# Shaping a nanobody against an FeS cluster biogenesis protein

The target, a bacterial FeS cluster biogenesis domain-containing protein: MFGLTTDEVKVTAAAREHLKRVVGGHAGLRLMILKGKGCGGNEYDLRGVTNDTIDPTDDRLEVEEGLTIFIPKTDVLMLFGTTIDYVEDSVGNRRIEIINPNEKGKCGCGLSVSF

The starting binder, a 126-residue nanobody: QVQLQESGGGLVQAGGSLTLSCAVSGLTFSIYGMGWFRQAPGKEREFVAAISSSGGETYYTDSVKGRFTISRDNAKNTVFLQMNSLKPEDTAVYYCAASSFDGPGRLRDADFPLYWGQGTQVTVSS

Backbone model:
């Protein structure tokens, strides 16, 4: 019950390849929902985690060797079923994309989300 | 979603100056290191300048040292590149990039940014 699996939060092959390079021997990356942001009220954040910055209360998703995704326990339910992808948009820019079936909508600017 | 939007590019004569700006939204700007990279036709994207999340460390490729200055305004979620004494070899599309880890090995490497902007063209005429 206390560990995450890739059935609960998915990471595509493209994202795995890229994020392993980003992590590069550090502890991993932390996926969070930031509250009080934008007109939708929430934003996603994906920040680096070093051994010194691990929060021991986070749930851990061991995606594969060299890639751990940390998720605050308070965000786990809201992120259930989420896919983390690495995509190229229509103008050629590359970015991490968070695809979350739990979203109720985005605000008119498209940058913040509601649940 | 995260968006990085560059502006300030254009056509300028050699010896002239330009200031590029990159407005960042959809992330907590103050914890990300920021960089500028450029790509000339037929070449790979190369590192130009980077600034740590706190703004305390800056890095430059050798060919721009003394001419370019990177800075950031965490209150406005914006990173800047002041380009002085421009040369025709500075002609390129300039890209803003955001990285989850600070440090010169991460900030200088085009393989590590999580997020990239669309780019702005800088053309330096002789």

The site spans a target helix carrying His18, Arg21, Val22 and Val23, a loop bearing His26, and neighbouring strands. These strands mix hydrophobic Leu29, Leu46 and Ile96 with polar Glu43, Asp45, Arg47, Asp89 and Asn93.

Every structure and outcome here is computed by a model, not measured. Numbering runs sequentially along each chain, without an antibody scheme. Each step alters the binding loops (CDRs) of the current lead, the best design so far. Initially that is the starting nanobody, which has no reliable placement on the target.

## Step 1: Phe101 to Leu

Binder Phe101, in CDR3, has no established contacts. Is the variant with a smaller, non-aromatic leucine a stronger or weaker binder than the current lead?

Result: Weaker, by prediction, so Phe101 stays. The ring's broad surface may matter, but neither design is placed firmly enough to show why.

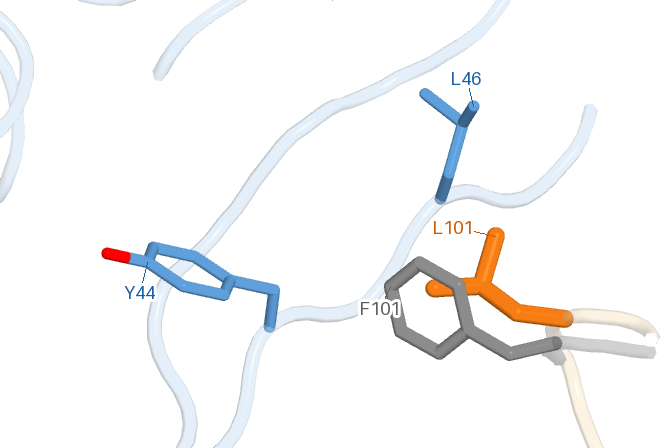
Phe101 to Leu near target Tyr44 and Leu46, with the old binder overlaid on the new pose, the old side chain grey, the new orange and target residues blue. The close-ups each come from a single predicted structure, whose polar contacts are dashed; some don't hold up in repeat predictions, and the text doesn't count them.

## Step 2: Gly26 to His, Ile31 to Tyr, Leu114 to Tyr

Rings enter CDR1 at 26 and 31 and CDR3 at 114, replacing residues whose partners are unknown. Does this variant gain or lose affinity?

Result: It loses predicted affinity and is dropped. Its position is uncertain, so contacts cannot explain the loss.

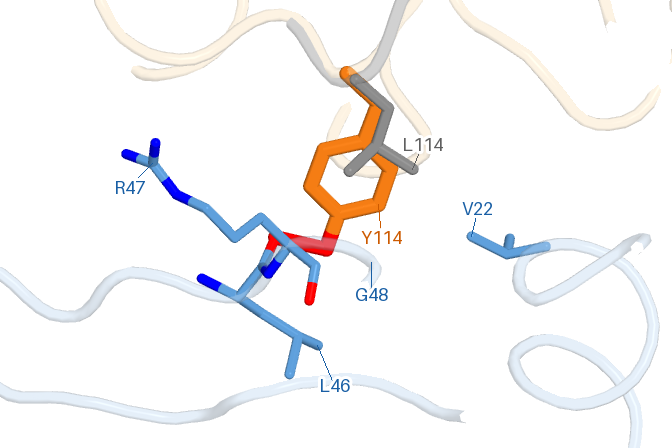
Leu114 to Tyr, overlaid near target Val22, Leu46 and Arg47.

## Step 3: Thr28 to Phe, Tyr32 to Ile, Asp111 to Asn

CDR1 trades two hydroxyl-bearing side chains for hydrocarbons, and CDR3 loses a negative charge at 111. None has a known contact. How is the thermodynamic favourability of binding affected?

Result: It is computed to go down, and the current lead stands. Lost polar groups could be responsible, though no dependable structure supports this.

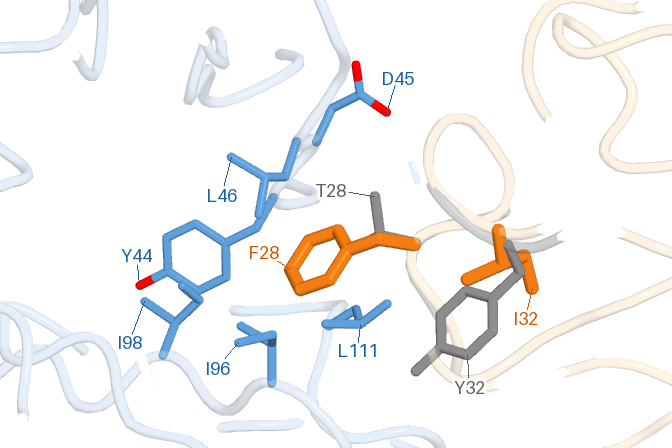
Thr28 to Phe and Tyr32 to Ile, overlaid near target Tyr44, Asp45, Leu46 and Ile96.

## Step 4: Leu27 to Val, Arg106 to Ser, Asp111 to Trp

Leu27 shortens in CDR1, while two charged CDR3 residues become a small alcohol and a bulky aromatic. Their original contacts are unresolved. Is this variant worth pursuing for binding?

Result: No, it is predicted to bind worse. It finds no settled orientation, and no single change can be blamed.

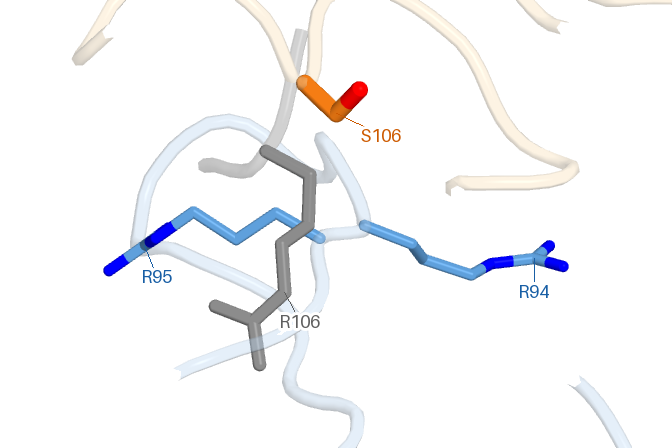
Arg106 to Ser, overlaid near target Arg94 and Arg95.

## Step 5: Gly26 to Pro, Ile31 to Ala, Phe101 to Trp

Again without known partners, CDR1 stiffens at 26 and loses bulk at 31, while the CDR3 ring at 101 grows. Does this make the nanobody bind better?

Result: No, modelled binding is worse, and the changes are discarded. With the placement still doubtful, the cause remains open.

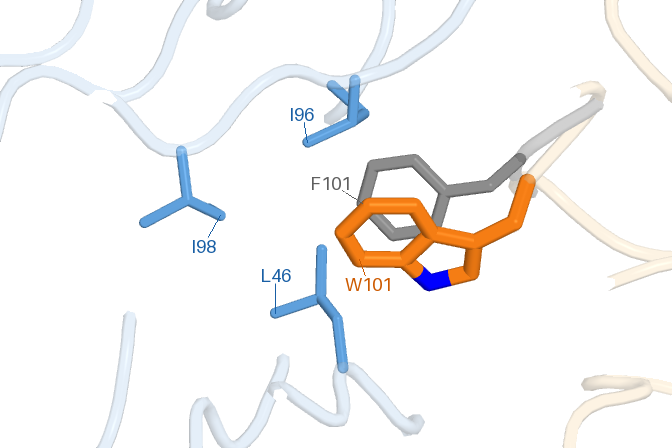
Phe101 to Trp, overlaid near target Leu46, Ile96 and Ile98.

## Step 6: Arg106 to Thr, Phe112 to Trp, Leu114 to Arg

Within CDR3, whose contacts are undetermined, a positive charge moves from 106 to 114 and the ring at 112 enlarges. Is this a stronger or weaker binder than the current lead?

Result: Weaker in the model, so nothing carries forward. Putting charge at a hydrophobic position may be costly, but the complex is too uncertain to tell.

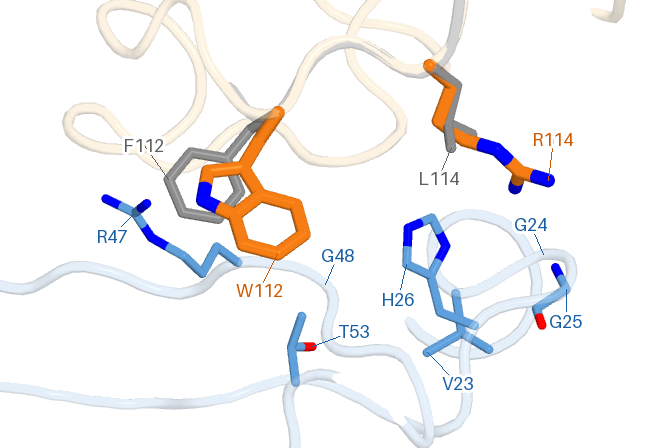
Leu114 to Arg and Phe112 to Trp, overlaid near target Val23, His26 and Arg47.

## Step 7: Tyr32 to Phe

Tyr32 in CDR1, with no assigned partner, keeps its ring and loses only its hydroxyl. Does the variant gain or lose affinity?

Result: It is expected to lose affinity, so tyrosine stays. No trustworthy contacts emerge, but such a clean comparison suggests that the hydroxyl contributes, perhaps through hydrogen bonding.

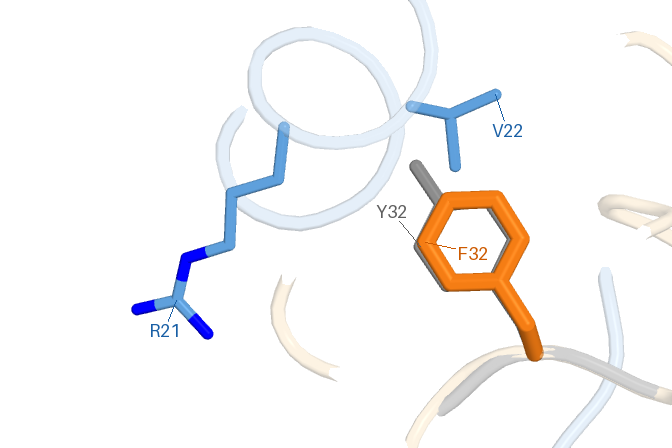
Tyr32 to Phe, overlaid near target Arg21 and Val22.

## Step 8: Leu27 to Glu, Ile31 to Asp, Tyr115 to Phe

Two hydrophobic CDR1 residues become acids, and Tyr115 in CDR3 sheds its hydroxyl. What they originally touch is unclear. What happens to the favourability of binding?

Result: It falls in the prediction, and the current lead holds. Acids are costly to bury, which is one possible reason, though the binding geometry remains undefined.

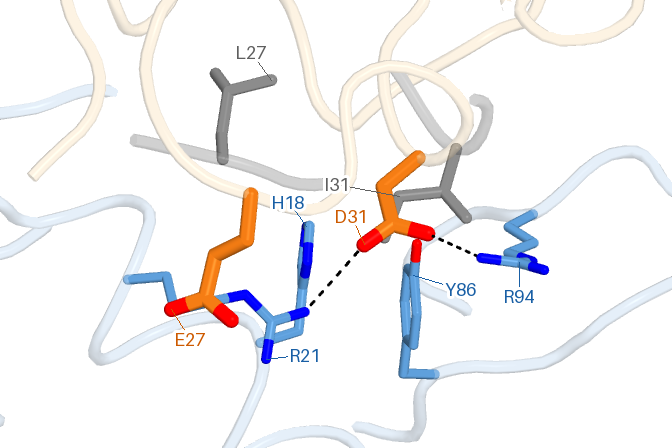
Ile31 to Asp and Leu27 to Glu, overlaid near target His18, Arg21 and Arg94.

## Step 9: Tyr32 to Asp

Still without a defined contact, the CDR1 tyrosine gives way to a short, charged side chain. Is this one worth pursuing?

Result: No, its computed binding is worse. The structure is unreliable, but since phenylalanine also falls short, this position may need ring and hydroxyl together.

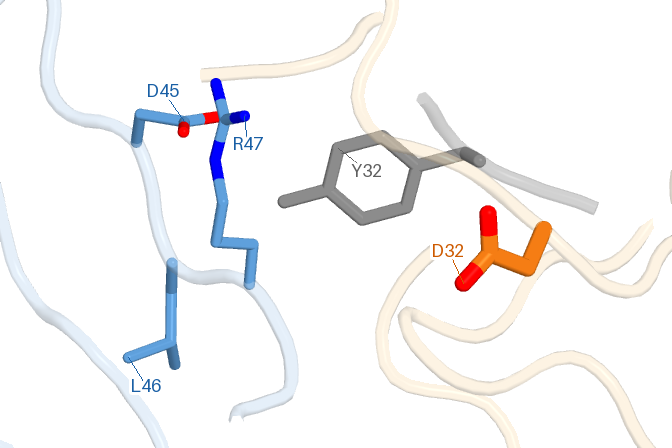
Tyr32 to Asp near target Asp45, Leu46 and Arg47.

## Step 10: Leu27 to Tyr

Leu27 in CDR1, whose target neighbours are unknown, becomes a larger aromatic with a polar tip. Does that improve binding?

Result: No, predicted binding weakens, and leucine is retained. There is no credible interface from which to read a reason.

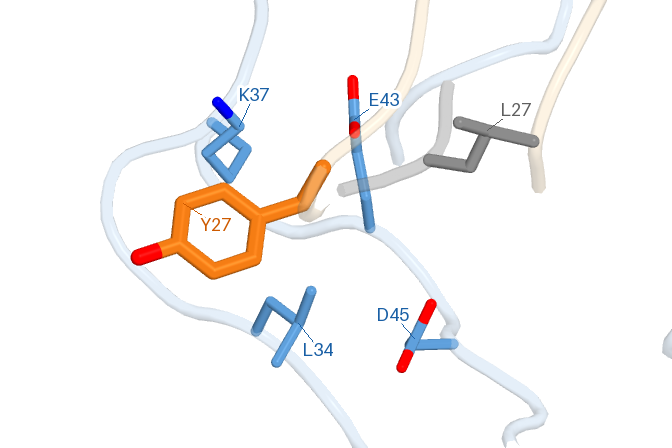
Leu27 to Tyr near target Leu34, Lys37, Glu43 and Asp45.

## Step 11: Arg106 to Glu, Leu114 to Ile, Tyr115 to Arg

CDR3 reverses a charge at 106, shifts a branch at 114 and swaps a ring for a cation at 115. None has an established partner. Is the variant stronger or weaker?

Result: Weaker, as modelled, so the starting design remains the current lead. The uncertain placement leaves this unexplained.

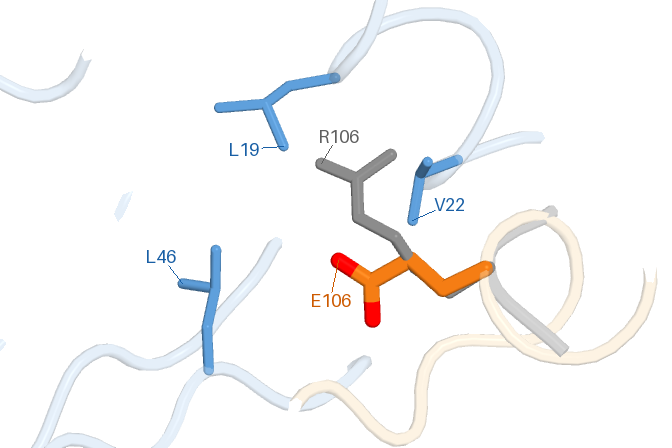
Arg106 to Glu, overlaid near target Leu19, Val22 and Leu46.

## Step 12: Gly103 to Asp

Flexible Gly103 in CDR3, with no known contact, acquires a short acidic side chain. Does the variant gain or lose affinity?

Result: It gains predicted affinity and becomes the current lead. The nanobody now sits in a well-defined position, with its Asp103 hydrogen-bonded to target His26. A carboxylate is a good acceptor for a histidine NH, so this bond plausibly anchors CDR3. Replacing glycine may also steady the loop.

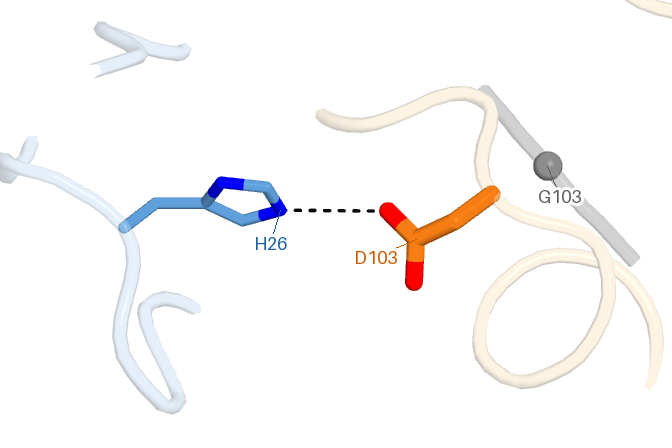
Gly103 to Asp beside target His26.

## Step 13: Phe101 to Leu

In the current lead, CDR3's Phe101 nestles against target Val22, Val23, His26, Leu29, Gly48 and Thr50. How does leucine affect the favourability of binding in this setting?

Result: It drops sharply in the prediction, so Phe101 stays. The variant can no longer be placed reliably. Leucine is hydrophobic too, so this largely nonpolar patch probably needs the size and flat shape of the phenyl ring.

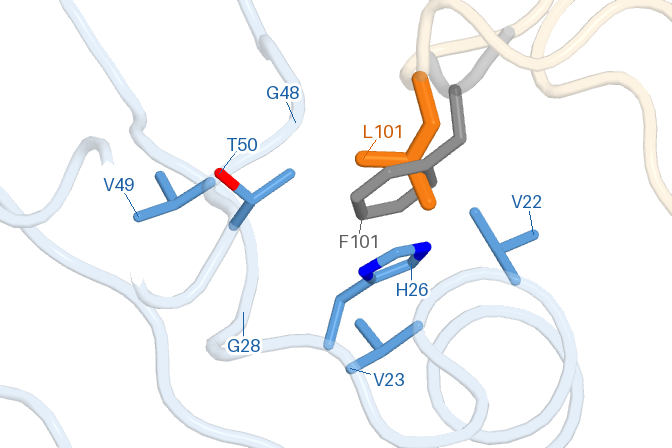
Phe101 to Leu, laid onto the earlier pose near target Val22, Val23, His26 and Gly48.

## Step 14: Ser100 to Thr, Phe101 to Asn, Asp103 to Gln

In CDR3, Ser100 hydrogen-bonds to the backbone of target Leu46, Phe101 covers the nonpolar patch, and Asp103 bonds to target His26. The changes add a methyl, replace the ring with an amide and exchange the acid for a longer, neutral group. Is this variant worth pursuing?

Result: No, it is predicted to bind far worse. The defined interface disappears. Losing the ring could suffice, judging by step 13, but the three effects cannot be separated.

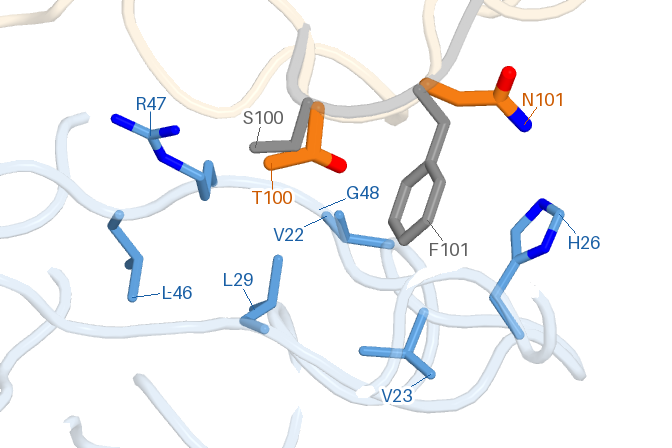
Phe101 to Asn and Ser100 to Thr, laid onto the earlier pose near target Val22, His26, Leu29 and Leu46.

## Step 15: Gly26 to Asp

Gly26 in CDR1 only grazes target Glu43 and Tyr44. Does an aspartate here make the nanobody bind better?

Result: No, it is expected to bind worse, and glycine stays. The placement becomes uncertain. Repulsion from target Glu43 may contribute, but variants with histidine or proline here, among other changes, also fare worse, so glycine's smallness or flexibility may matter.

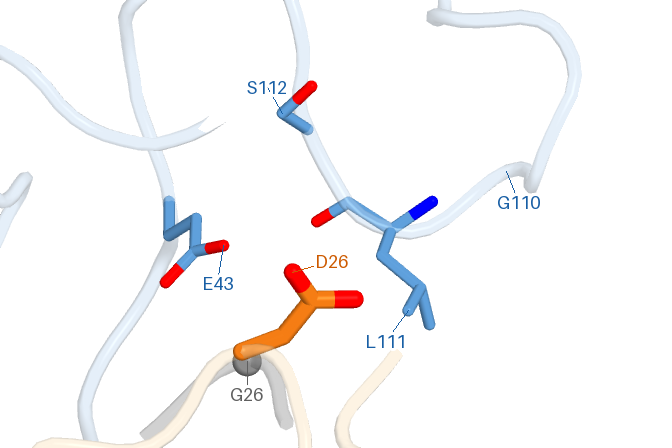
Gly26 to Asp, laid onto the earlier pose near target Glu43 and Leu111.

## Step 16: Glu57 to Asp, Ser100 to Ala, Pro113 to Tyr

Glu57 in CDR2 has no lasting target contact. In CDR3, Ser100 bonds to the backbone of target Leu46, and the backbone of Pro113 bonds to target His18. With a shorter acid, a hydroxyl removed and an aromatic replacing proline, is the variant stronger or weaker?

Result: Far stronger, by prediction, and all three changes are kept. Binder Asp57 still has no steady partner, Tyr113 preserves the backbone bond to target His18, and Ala100 gives up serine's bond, just brushing target Leu29, Leu46 and Gly48.

Elsewhere, binder Ile31 and Tyr32 now press against target Asp45, and binder Leu114 against target Ile96. Binder Gln1 loses its backbone bond with target Leu111, Gln3 its packing on that residue, and Thr28 its bond to target Arg47. The nanobody may be settling more snugly onto the strands, though no single change can take the credit.

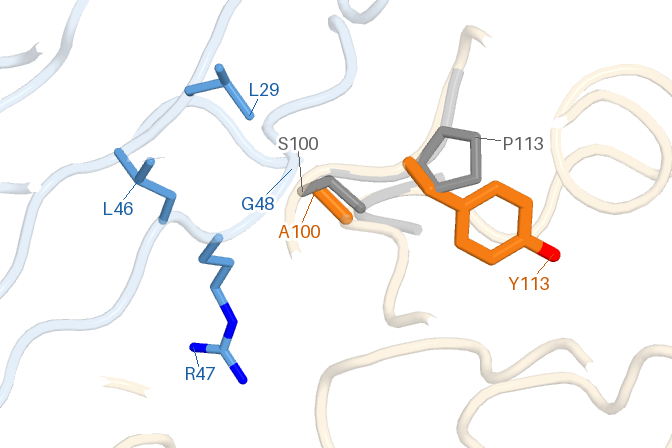
Ser100 to Ala and Pro113 to Tyr, with target Leu29, Leu46, Arg47 and Gly48.

## What this target wants

The best design combines Glu57 to Asp, Ser100 to Ala, Gly103 to Asp and Pro113 to Tyr. It has a confidently modelled interface and is predicted to bind far better than the start.

Its sequence: QVQLQESGGGLVQAGGSLTLSCAVSGLTFSIYGMGWFRQAPGKEREFVAAISSSGGDTYYTDSVKGRFTISRDNAKNTVFLQMNSLKPEDTAVYYCAASAFDDPGRLRDADFYLYWGQGTQVTVSS

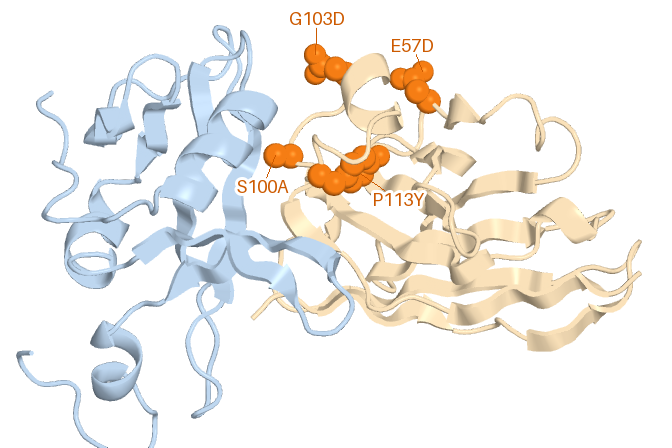
The whole final complex, with the target pale blue, the binder pale orange and side chains that differ from the start as orange spheres.

The predictions most clearly favour a phenyl ring at binder position 101, against target Val22, Val23 and Leu29, and a short acid at 103, facing target His26. They also favour tyrosine at 32, which packs against target Asp45 and hydrogen-bonds to it and to the backbone of target Leu46. Alanine at 100 and tyrosine at 113 are supported only as a set with Asp57.

Other preferences are inferred from the final contacts. Binder Arg106 offers a long hydrogen-bond donor to target His26 and the backbone of Val22 to Gly24, while binder Thr28 offers a hydroxyl to target Asp45. Hydrophobic bulk suits binder Ile31 (against target Asp45 and Arg47), Phe112 (target Arg21 and Val22), Leu114 (target Val22, Leu46 and Ile96) and Tyr115 (target Ile96). The CDR3 backbone bonds to target His18 and Ile96, and the framework engages target Asn93 and Asp89.

The predictions argue against shrinking binder Phe101, stripping Tyr32 of its ring or hydroxyl, or placing aspartate at 26 or tyrosine at 27.